# Designing an antibody Fv against a YCII-related domain protein

The target is a YCII-related domain-containing protein from the Leotiomyceta fungi, and the sequence used may be just one domain of it. The site is a charge-rich helical stretch and the loop that follows it.

Target sequence: MSTEKSTTQNYEWIIHLPIHVANPVPKEKAIEHRKRCNQEVDFWLCEGLVLEEPAASVPGARIKRSHMIVSAPSKEAVFARLRDDIFYPSQWDVDNAEIEPFISVSRKPLGDSTQK

Starting Fv: VH: EVKLHQSGAELVNPGASVKISCKAPGYSFTDLDIEWVKQRPGHGLEWIGEIWHEFDYTNYNEKFKDKATFTADTSSNTAYMQLSSLTSDDSAVYYCAKFTPFYWGQGTTVTVSS VL: DIELTQSPSSMYASLGERVTITCKASQDVKGYLNWFQQKPGKSPKTLIYHAKRLKDGVPSRFSGSGSGQDYSLIISSLEFEDMGIYYCLQDSQDPYTFGGGTKLELK

Modelled complex:
């Protein structure tokens, strides 16, 4: 006699996402992307940039690709959201993304760089 | 929890300018990313535009691009909207807001005397 | 510009009644549809964002539904404090636009 609970099963997915380096991101697109990620808190768990070399901040950094950890019920749902993003297809090379199931064992922020 | 505090009511003459302030809490690097909204009876609510101070970016609704000017001051953690060449059509309540996350200022009433 | 049409423009309802307010967009807003309440002389108070997400501190009797062009705000059991004007707002496409409002009055 257990209480049956209907839940949508979400998994974490780690994403390595190539970018089209010839197509720099316009300010308007970066802002739009930021707005949607901030509103979609159930999907975006971590979003960052993989760098060619260590850098203290994004301005002036040489960016290799995008990297994310997201929450979704399937890999297909991850692809669907990536293809619905304002960065697709001009900035994000979604067809060559590596999307793998993931388990976060530990996550700890480095610190708020704007306060340092 | 996050609160936006706006400057007080203004009674101004036609043709003058007014500058409305919107002070954000001083602890977030995105506090100065602000939306501005106009409300008056009979015209509903209108989005005036936005400032994304982090990106040095302003974006105005076409209807307001010759009326409103957005600025920000990081030292006081305050965003500003200046309204120029005031007419009676500019009499309204003006709000600052954040749309991520959604918070509204208390509003600033501007009354343009005729 | 995306036009938001709210229905009804005003209504009377009794305490405990289920209330549904609709917002129809002239084009797909992709779930970027928000609801807020405004009481006389007060600033807006956001209830629902991103179509269905209840803002922290908002009573659970409020809920949102819909997708594409058709959205609803639902109050499951009306309380006296729920009187006011309800607005939808789309932040999918510039310029961002508001519905005309729904005035909710106690019967």
């Amino acid at each position: 006699m257990s209480t049956e609970k209907s839940t949508t099963q979400n998994y974490e997915w780690i994403i390595h996402l190539p970018i089209h380096v010839a197509n720099p991101v316009p300010k308007e697109k970066a802002i739009e992307h930021r707005k949607r990620c901030n509103q979609e808190v159930d999907f975006w768990l971590c979003e960052g940039l993989v760098l060619e070399e260590p850098a203290a901040s994004v301005p002036g950094a040489r960016i290799k690709r995008s990297h994310m950890i997201v929450s979704a019920p399937s890999k297909e749902a991850v692809f669907a959201r990536l293809r619905d993003d304002i960065f697709y297809p001009s900035q994000w090379d979604v067809d060559n993304a590596e999307i793998e199931p993931f388990i976060s064992v530990s996550r700890k922020p480095l610190g708020d760089s704007t306060q340092k | 929890e996050v609160k936006l505090h706006q400057s007080g009511a203004e009674l101004v003459n036609p043709g003058a300018s007014v500058k409305i302030s919107c002070k954000a809490p001083g602890y977030s690097f995105t506090d100065l990313d602000i939306e501005w909204v106009k409300q008056r009876p009979g015209h509903g609510l209108e989005w005036i535009g936005e400032i994304w101070h982090e990106f040095d970016y302003t974006n105005y609704n076409e209807k307001f691009k010759d009326k409103a000017t957005f600025t920000a001051d990081t030292s006081s953690n305050t965003a500003y909207m200046q309204l120029s060449s005031l007419t009676s059509d500019d009499s309204a309540v003006y709000y600052c807001a954040k749309f991520t996350p959604f918070y509204w200022g208390q509003g600033t009433t501007v009354t343009v005397s005729s | 510009d995306i036009e938001l049409t709210q229905s009804p423009s005003s209504m009377y309802a009794s305490l405990g009644e289920r209330v549904t307010i609709t917002c129809k967009a002239s084009q797909d807003v992709k779930g970027y549809l928000n609801w807020f309440q405004q009481k006389p002389g007060k600033s807006p108070k956001t209830l629902i964002y991103h179509a269905k997400r209840l803002k922290d501190g908002v009573p659970s009797r409020f809920s949102g539904s819909g997708s594409g062009q058709d959205y609803s705000l639902i109050i499951s059991s009306l309380e006296f404090e729920d009187m006011g004007i309800y607005y939808c707002l789309q932040d999918s496409q510039d310029p961002y636009t508001f519905g005309g409002g729904t005035k909710l009055e106690l019967k």

All structures and binding effects described here are computed, and none has been measured. Binder residues carry H: for the heavy chain or L: for the light chain, while target residues have no prefix. Numbering runs sequentially along each chain.

In the starting model, H:Trp52, H:Phe55 and H:Tyr57 of CDR-H2 gather around Ile31, while H:Glu50 and H:Glu54 form salt bridges with Lys35 and Arg34, respectively. The light chain sits farther along, with L:Tyr32 against Arg36, L:Asp91 hydrogen-bonded to Gln39 and L:Arg53 paired with Asp42. Each design is built on and compared with the baseline, meaning the best design so far.

1. Leucine in place of H:Phe55, with serine in place of L:Tyr49, is predicted to be harmless, and the starting Fv remains the baseline. Leucine keeps the backbone hydrogen bond to Lys27 and the packing against Ile31, but gives up Ala30 and Arg34. The framework tyrosine only grazes Gln39, so serine has little contact to lose.

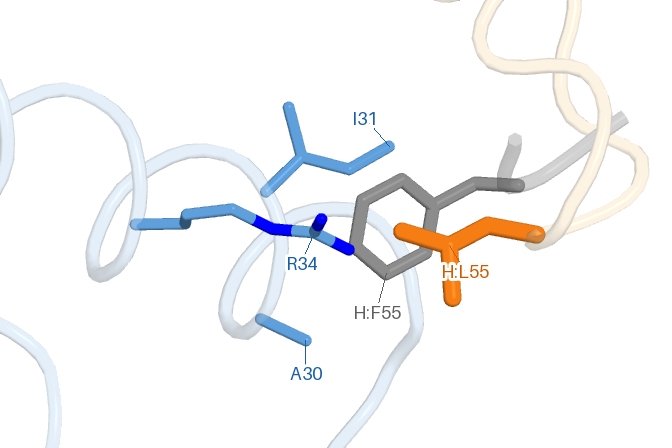
Leucine in place of H:Phe55, with the old side chain gray, the new one orange, and target residues Ala30, Ile31 and Arg34 blue. These views use one predicted model apiece and draw its polar contacts as dashes; the text counts only contacts that most of the models share.

2. Threonine in place of L:Ser92 leaves predicted affinity about level and is not kept. This CDR-L3 serine brushes Arg36, and threonine, similarly short and polar, finds no lasting partner.

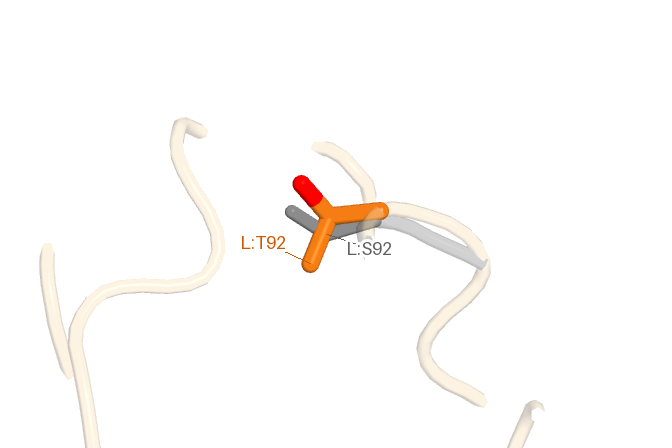
Threonine in place of L:Ser92, with the old binder overlaid on the new pose and no target residue near enough to draw.

3. With asparagine in place of L:Ser92, predicted affinity rises, and this design becomes the baseline. The faint contact with Arg36 turns into backbone and side-chain hydrogen bonding. The amide extends farther than the hydroxyl of serine or threonine, which probably lets it reach the arginine.

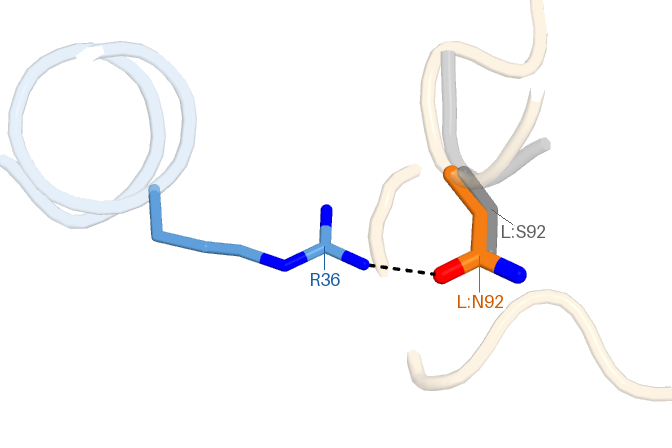
Asparagine in place of L:Ser92 beside Arg36, with the old binder overlaid on the new pose.

4. Arginine in place of H:Tyr57, with leucine in place of L:Asn92, is predicted to be harmful. Arginine still lies against Lys27 and Ile31 and adds a salt bridge to Glu28, but brings its positive charge close to that of Lys27. Leucine trades the bonds to Arg36 for a backbone hydrogen bond to Gln39. Either substitution could be responsible.

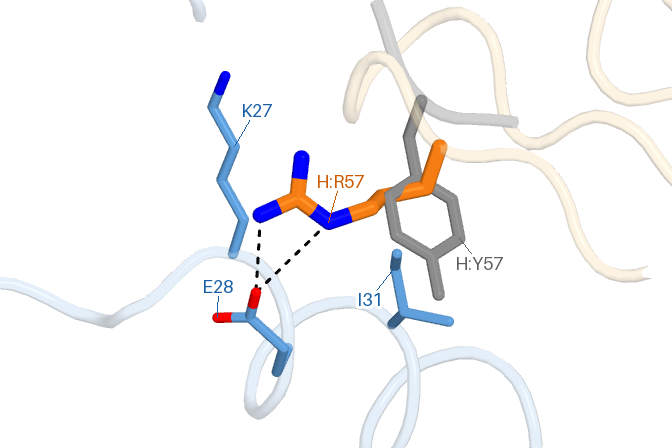
Arginine in place of H:Tyr57, near Lys27, Glu28 and Ile31.

5. With aspartate in place of H:Gly26 and threonine in place of L:Tyr32, predicted affinity falls. In the baseline, this CDR-L1 tyrosine spans Arg36, Gln39 and Glu40 and hydrogen-bonds to Glu40, whereas threonine reaches only Gln39. The CDR-H1 substitution loses just a glancing contact with Ser113, so the missing ring is the likelier cause.

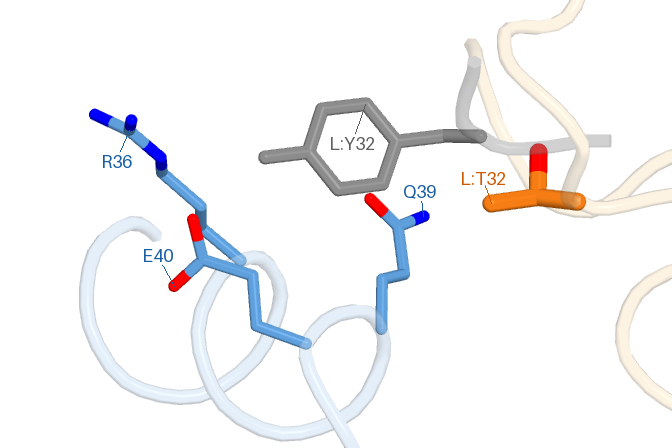
Threonine in place of L:Tyr32, beside Arg36, Gln39 and Glu40.

6. Pairing leucine in place of H:Phe55 with glutamate in place of L:His50 is predicted to be harmful. Here leucine holds Ala30 and Arg34 but loses Lys27 and Ile31. The CDR-L2 histidine rests against Glu40, while glutamate only skims Gln39 and Val41. Since leucine is tolerated in design 1, an added acid near Glu40 and Asp42 is a plausible culprit, though it is not tested alone.

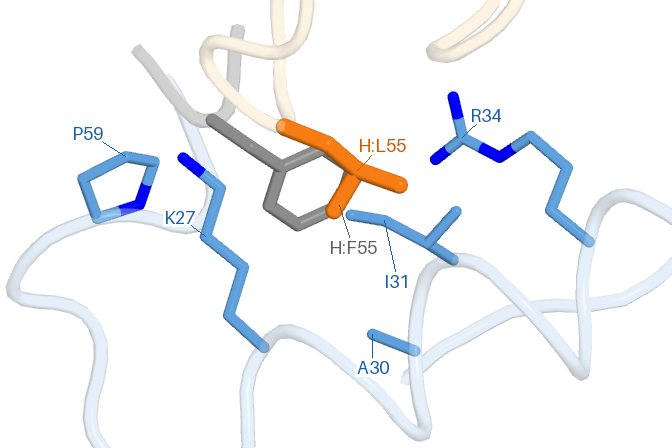
Leucine in place of H:Phe55, among Lys27, Ala30, Ile31, Arg34 and Pro59.

7. With asparagine in place of H:Asp56 and tryptophan in place of L:Tyr32, predicted affinity falls. In CDR-H2, asparagine turns a marginal contact with Lys27 into a backbone hydrogen bond and also meets Pro59. Tryptophan covers Lys35, Arg36 and Gln39 but leaves Glu40. The pose shifts and the H:Glu50 salt bridge to Lys35 breaks, so the losses may outweigh the new contacts.

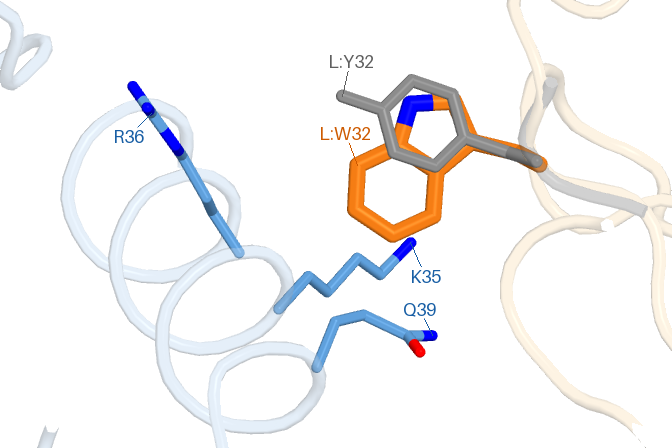
Tryptophan in place of L:Tyr32 near Lys35, Arg36 and Gln39, with the old binder overlaid on the new pose.

8. Alanine in place of H:Phe55, together with serine in place of L:Asn92, is predicted to be harmful. Alanine scarcely reaches the helix face that the phenyl ring covers, and serine retains only the backbone bond to Arg36. Because serine undoes the gain of design 3, alanine's share of the cost is uncertain.

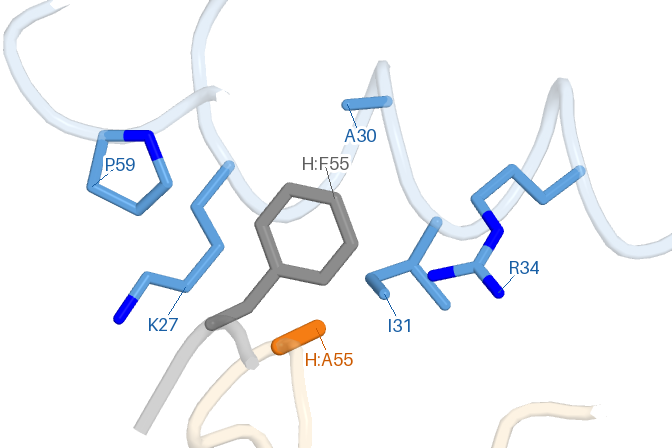
Alanine in place of H:Phe55, with Lys27, Ala30, Ile31, Arg34 and Pro59.

9. With proline in place of H:Tyr57, predicted affinity falls sharply. Proline contacts Lys27 and Ile31 just as tyrosine does, and salt bridges appear elsewhere, so the contacts do not explain the result. Proline may strain CDR-H2, since it restricts the backbone and has no amide hydrogen.

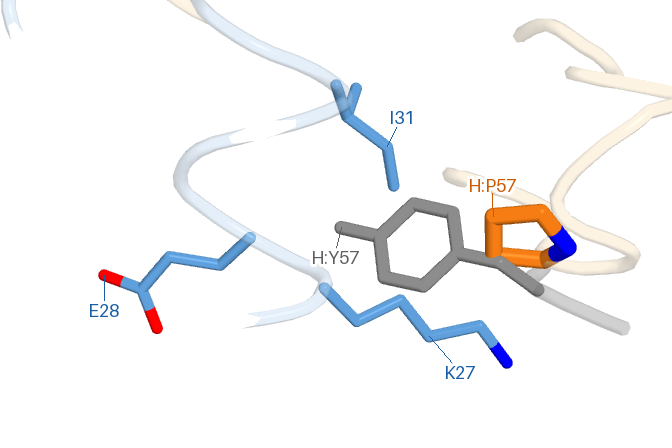
Proline in place of H:Tyr57, near Lys27, Glu28 and Ile31.

10. Tyrosine in place of H:Phe55, with threonine in place of L:Arg53, is predicted to be helpful, and both join the baseline. Tyrosine keeps a ring against Lys27, Ala30 and Ile31 and adds a hydrogen bond to Arg34. In CDR-L2, threonine gives up the salt bridge to Asp42 and settles against nonpolar Val41, while L:His50 gains a hydrogen bond to Asp42. The gain cannot be assigned to either substitution alone.

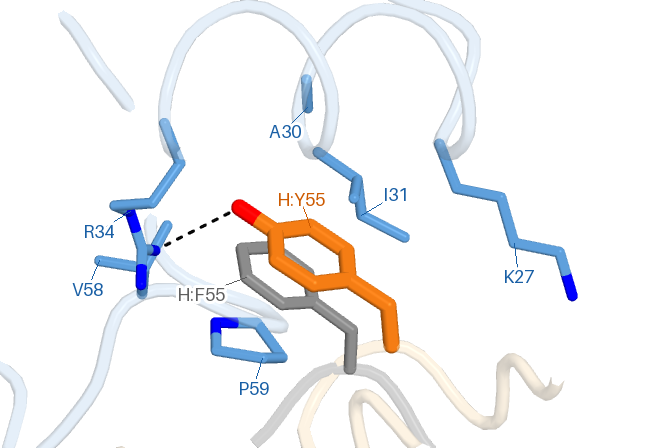
Tyrosine in place of H:Phe55, among Lys27, Ala30, Ile31, Arg34, Val58 and Pro59.

11. Isoleucine in place of L:Tyr32, with threonine in place of L:Asp91, is predicted to be very harmful. Isoleucine touches Gln39 but loses Arg36 and Glu40, and has no hydroxyl for hydrogen bonding. In CDR-L3, threonine preserves the backbone bond to Gln39 without aspartate's side-chain bond or packing. Together they appear to loosen the light chain's hold on the end of the helix.

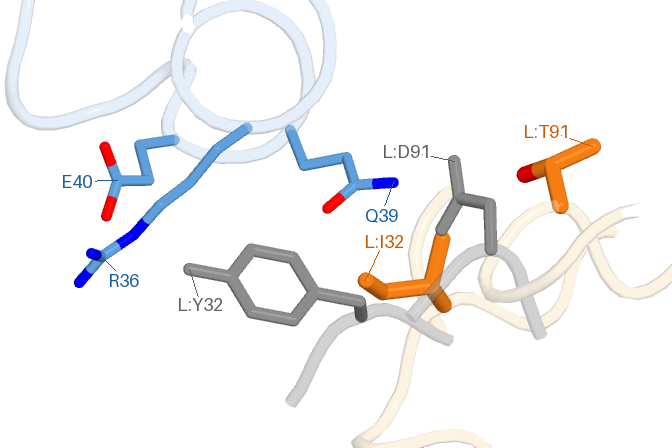
Isoleucine in place of L:Tyr32 and threonine in place of L:Asp91, beside Arg36, Gln39 and Glu40.

12. With histidine in place of H:Tyr27 and arginine in place of H:Tyr55, predicted affinity falls steeply. Neither residue at H:27, in CDR-H1, makes a persistent target contact. Arginine keeps only Ile31 of tyrosine's packing partners and replaces the hydrogen bond to Arg34 with a nearby like charge. The pose shifts, plausibly through that repulsion, although an indirect effect of histidine remains possible.

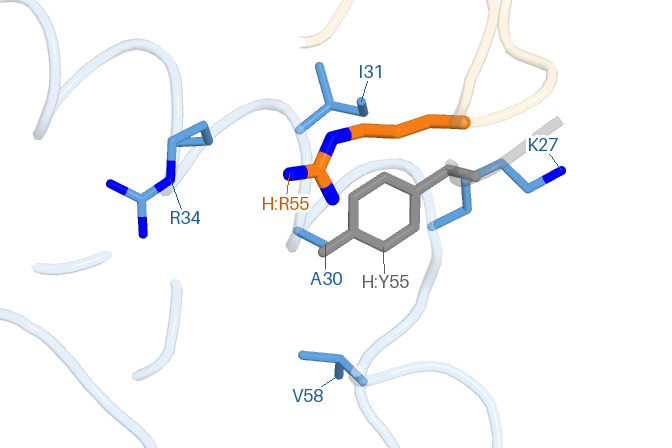
Arginine in place of H:Tyr55, near Lys27, Ala30, Ile31, Arg34 and Val58.

13. With asparagine in place of H:Phe99 and valine in place of L:Tyr49, predicted affinity rises, and both are carried forward. The CDR-H3 phenylalanine has no stable target contact, and asparagine only brushes Asn38. Valine rests against Val41, as tyrosine does in the preceding baseline. Elsewhere, Lys35 exchanges a hydrogen bond with L:Tyr96 for a salt bridge with L:Asp94. The local contacts explain little, so the benefit may be indirect.

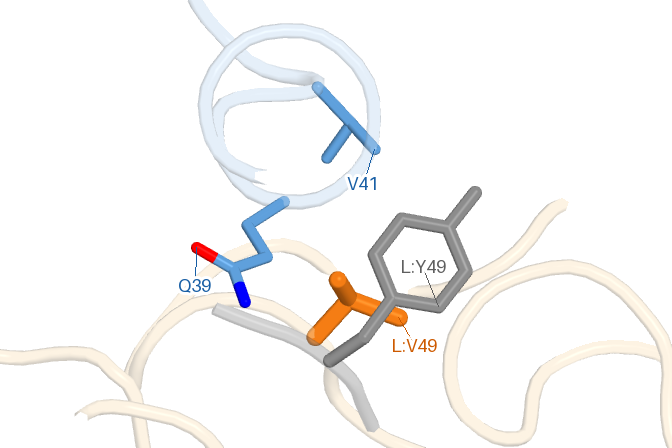
Valine in place of L:Tyr49, beside Gln39 and Val41.

14. Tyrosine in place of H:Phe29, with glycine in place of L:Asp91, is predicted to be harmless, and the baseline stands. The CDR-H1 ring loses its contact with Val58. Glycine gives up packing against Gln39 but keeps the backbone bond, which suggests that the aspartate side chain is dispensable here and points toward the loss of L:Tyr32 as the problem in design 11.

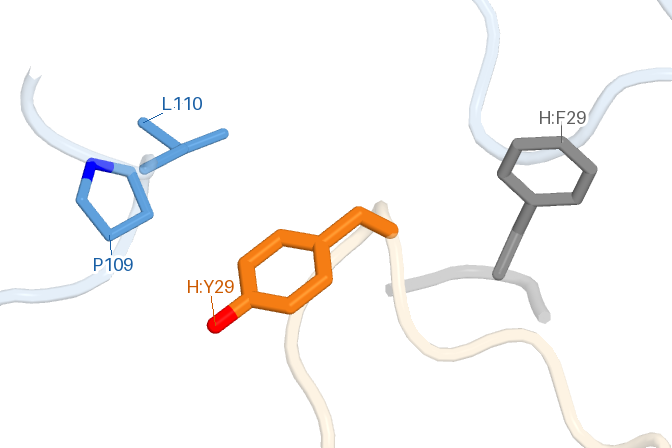
Tyrosine in place of H:Phe29 near Pro109 and Leu110, with the old binder overlaid on the new pose.

15. With tyrosine in place of H:Phe29 and phenylalanine in place of H:Pro101, predicted affinity holds about steady, and neither is kept. Packing against Val58 fades to light contact with Ala55 and Val58. Position H:101, in CDR-H3, has no regular target partner with either side chain.

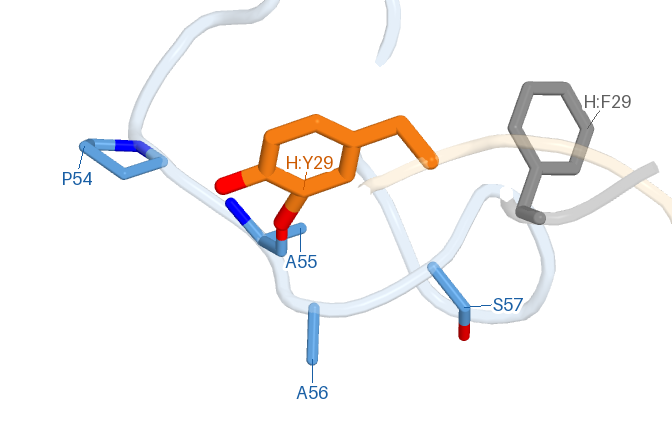
Tyrosine in place of H:Phe29 near Pro54, Ala55, Ala56 and Ser57, with the old binder overlaid on the new pose.

16. On its own, tyrosine in place of H:Phe29 is predicted to be harmless, leaving the baseline unchanged. The ring moves from Val58 to Ala56. Arg34 switches its salt bridge from H:Glu54 to H:Asp31, hinting that nearby acids can stand in for one another. The H:Tyr55 bond to Arg34 and the L:Asp94 bridge to Lys35 also disappear, so neither seems essential.

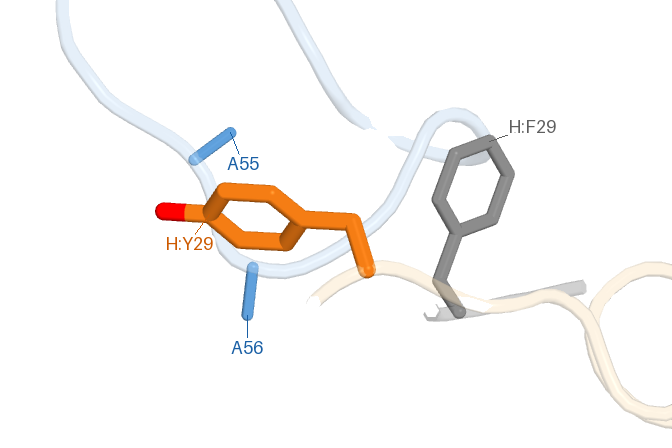
Tyrosine in place of H:Phe29 beside Ala55 and Ala56, with the old binder overlaid on the new pose.

17. Leucine in place of H:Phe29, with tryptophan in place of L:Tyr32, is predicted to be very harmful. Leucine loses Val58. Tryptophan keeps Arg36 and Gln39 but again forfeits Glu40, while L:Val49 loses its packing against Val41 and L:His50 against Gln39 and Glu40. The bulkier ring may unseat these neighbours, though leucine could contribute too.

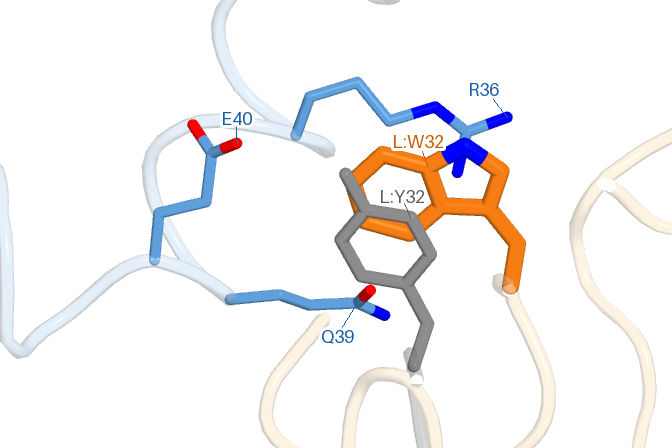
Tryptophan in place of L:Tyr32, beside Arg36, Gln39 and Glu40.

Design 13 is the best overall, with predicted affinity far above that of the starting Fv and a confidently modelled interface. It carries tyrosine in place of H:Phe55, asparagine in place of H:Phe99, valine in place of L:Tyr49, threonine in place of L:Arg53 and asparagine in place of L:Ser92.

Final Fv: VH: EVKLHQSGAELVNPGASVKISCKAPGYSFTDLDIEWVKQRPGHGLEWIGEIWHEYDYTNYNEKFKDKATFTADTSSNTAYMQLSSLTSDDSAVYYCAKNTPFYWGQGTTVTVSS VL: DIELTQSPSSMYASLGERVTITCKASQDVKGYLNWFQQKPGKSPKTLIVHAKTLKDGVPSRFSGSGSGQDYSLIISSLEFEDMGIYYCLQDNQDPYTFGGGTKLELK

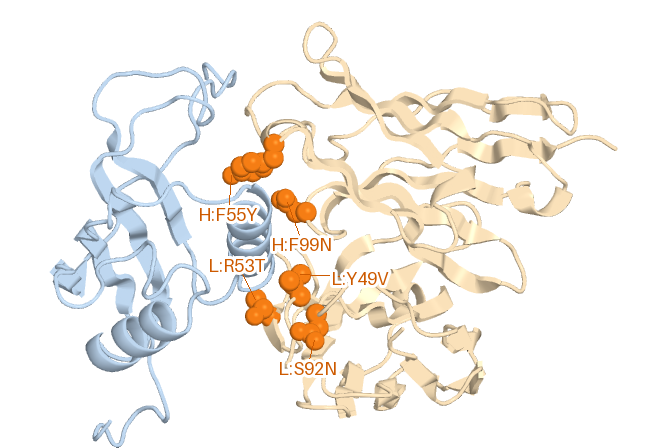
The whole final complex, with the target pale blue, the binder pale orange and the side chains that differ from the start as orange spheres.

Along the helix, the predictions favor aromatic side chains at H:52, H:55 and H:57 around Ile31. The best model borders these with acids, H:Asp33 and H:Glu54 for Arg34 and H:Glu50 and L:Asp94 for Lys35, although these acids and H:Trp52 are never varied. Where helix turns to loop, the predictions favor tyrosine at L:32, which combines broad packing with a bond to Glu40. Every design replacing it fares worse, though always alongside another substitution. Asparagine at L:92, bonding to Arg36, is the only gain traced to a single substitution. The favored loop contacts are compact side chains at L:49 and L:53 against Val41, with histidine at L:50 beside Glu40 and Asp42.

There is room for tyrosine at H:29, phenylalanine at H:101 and glycine at L:91. The predictions argue most directly against proline at H:57. On the evidence of paired substitutions, they also discourage arginine beside Lys27 or Arg34, alanine at H:55, an acid at L:50, and either shrinking or enlarging L:Tyr32.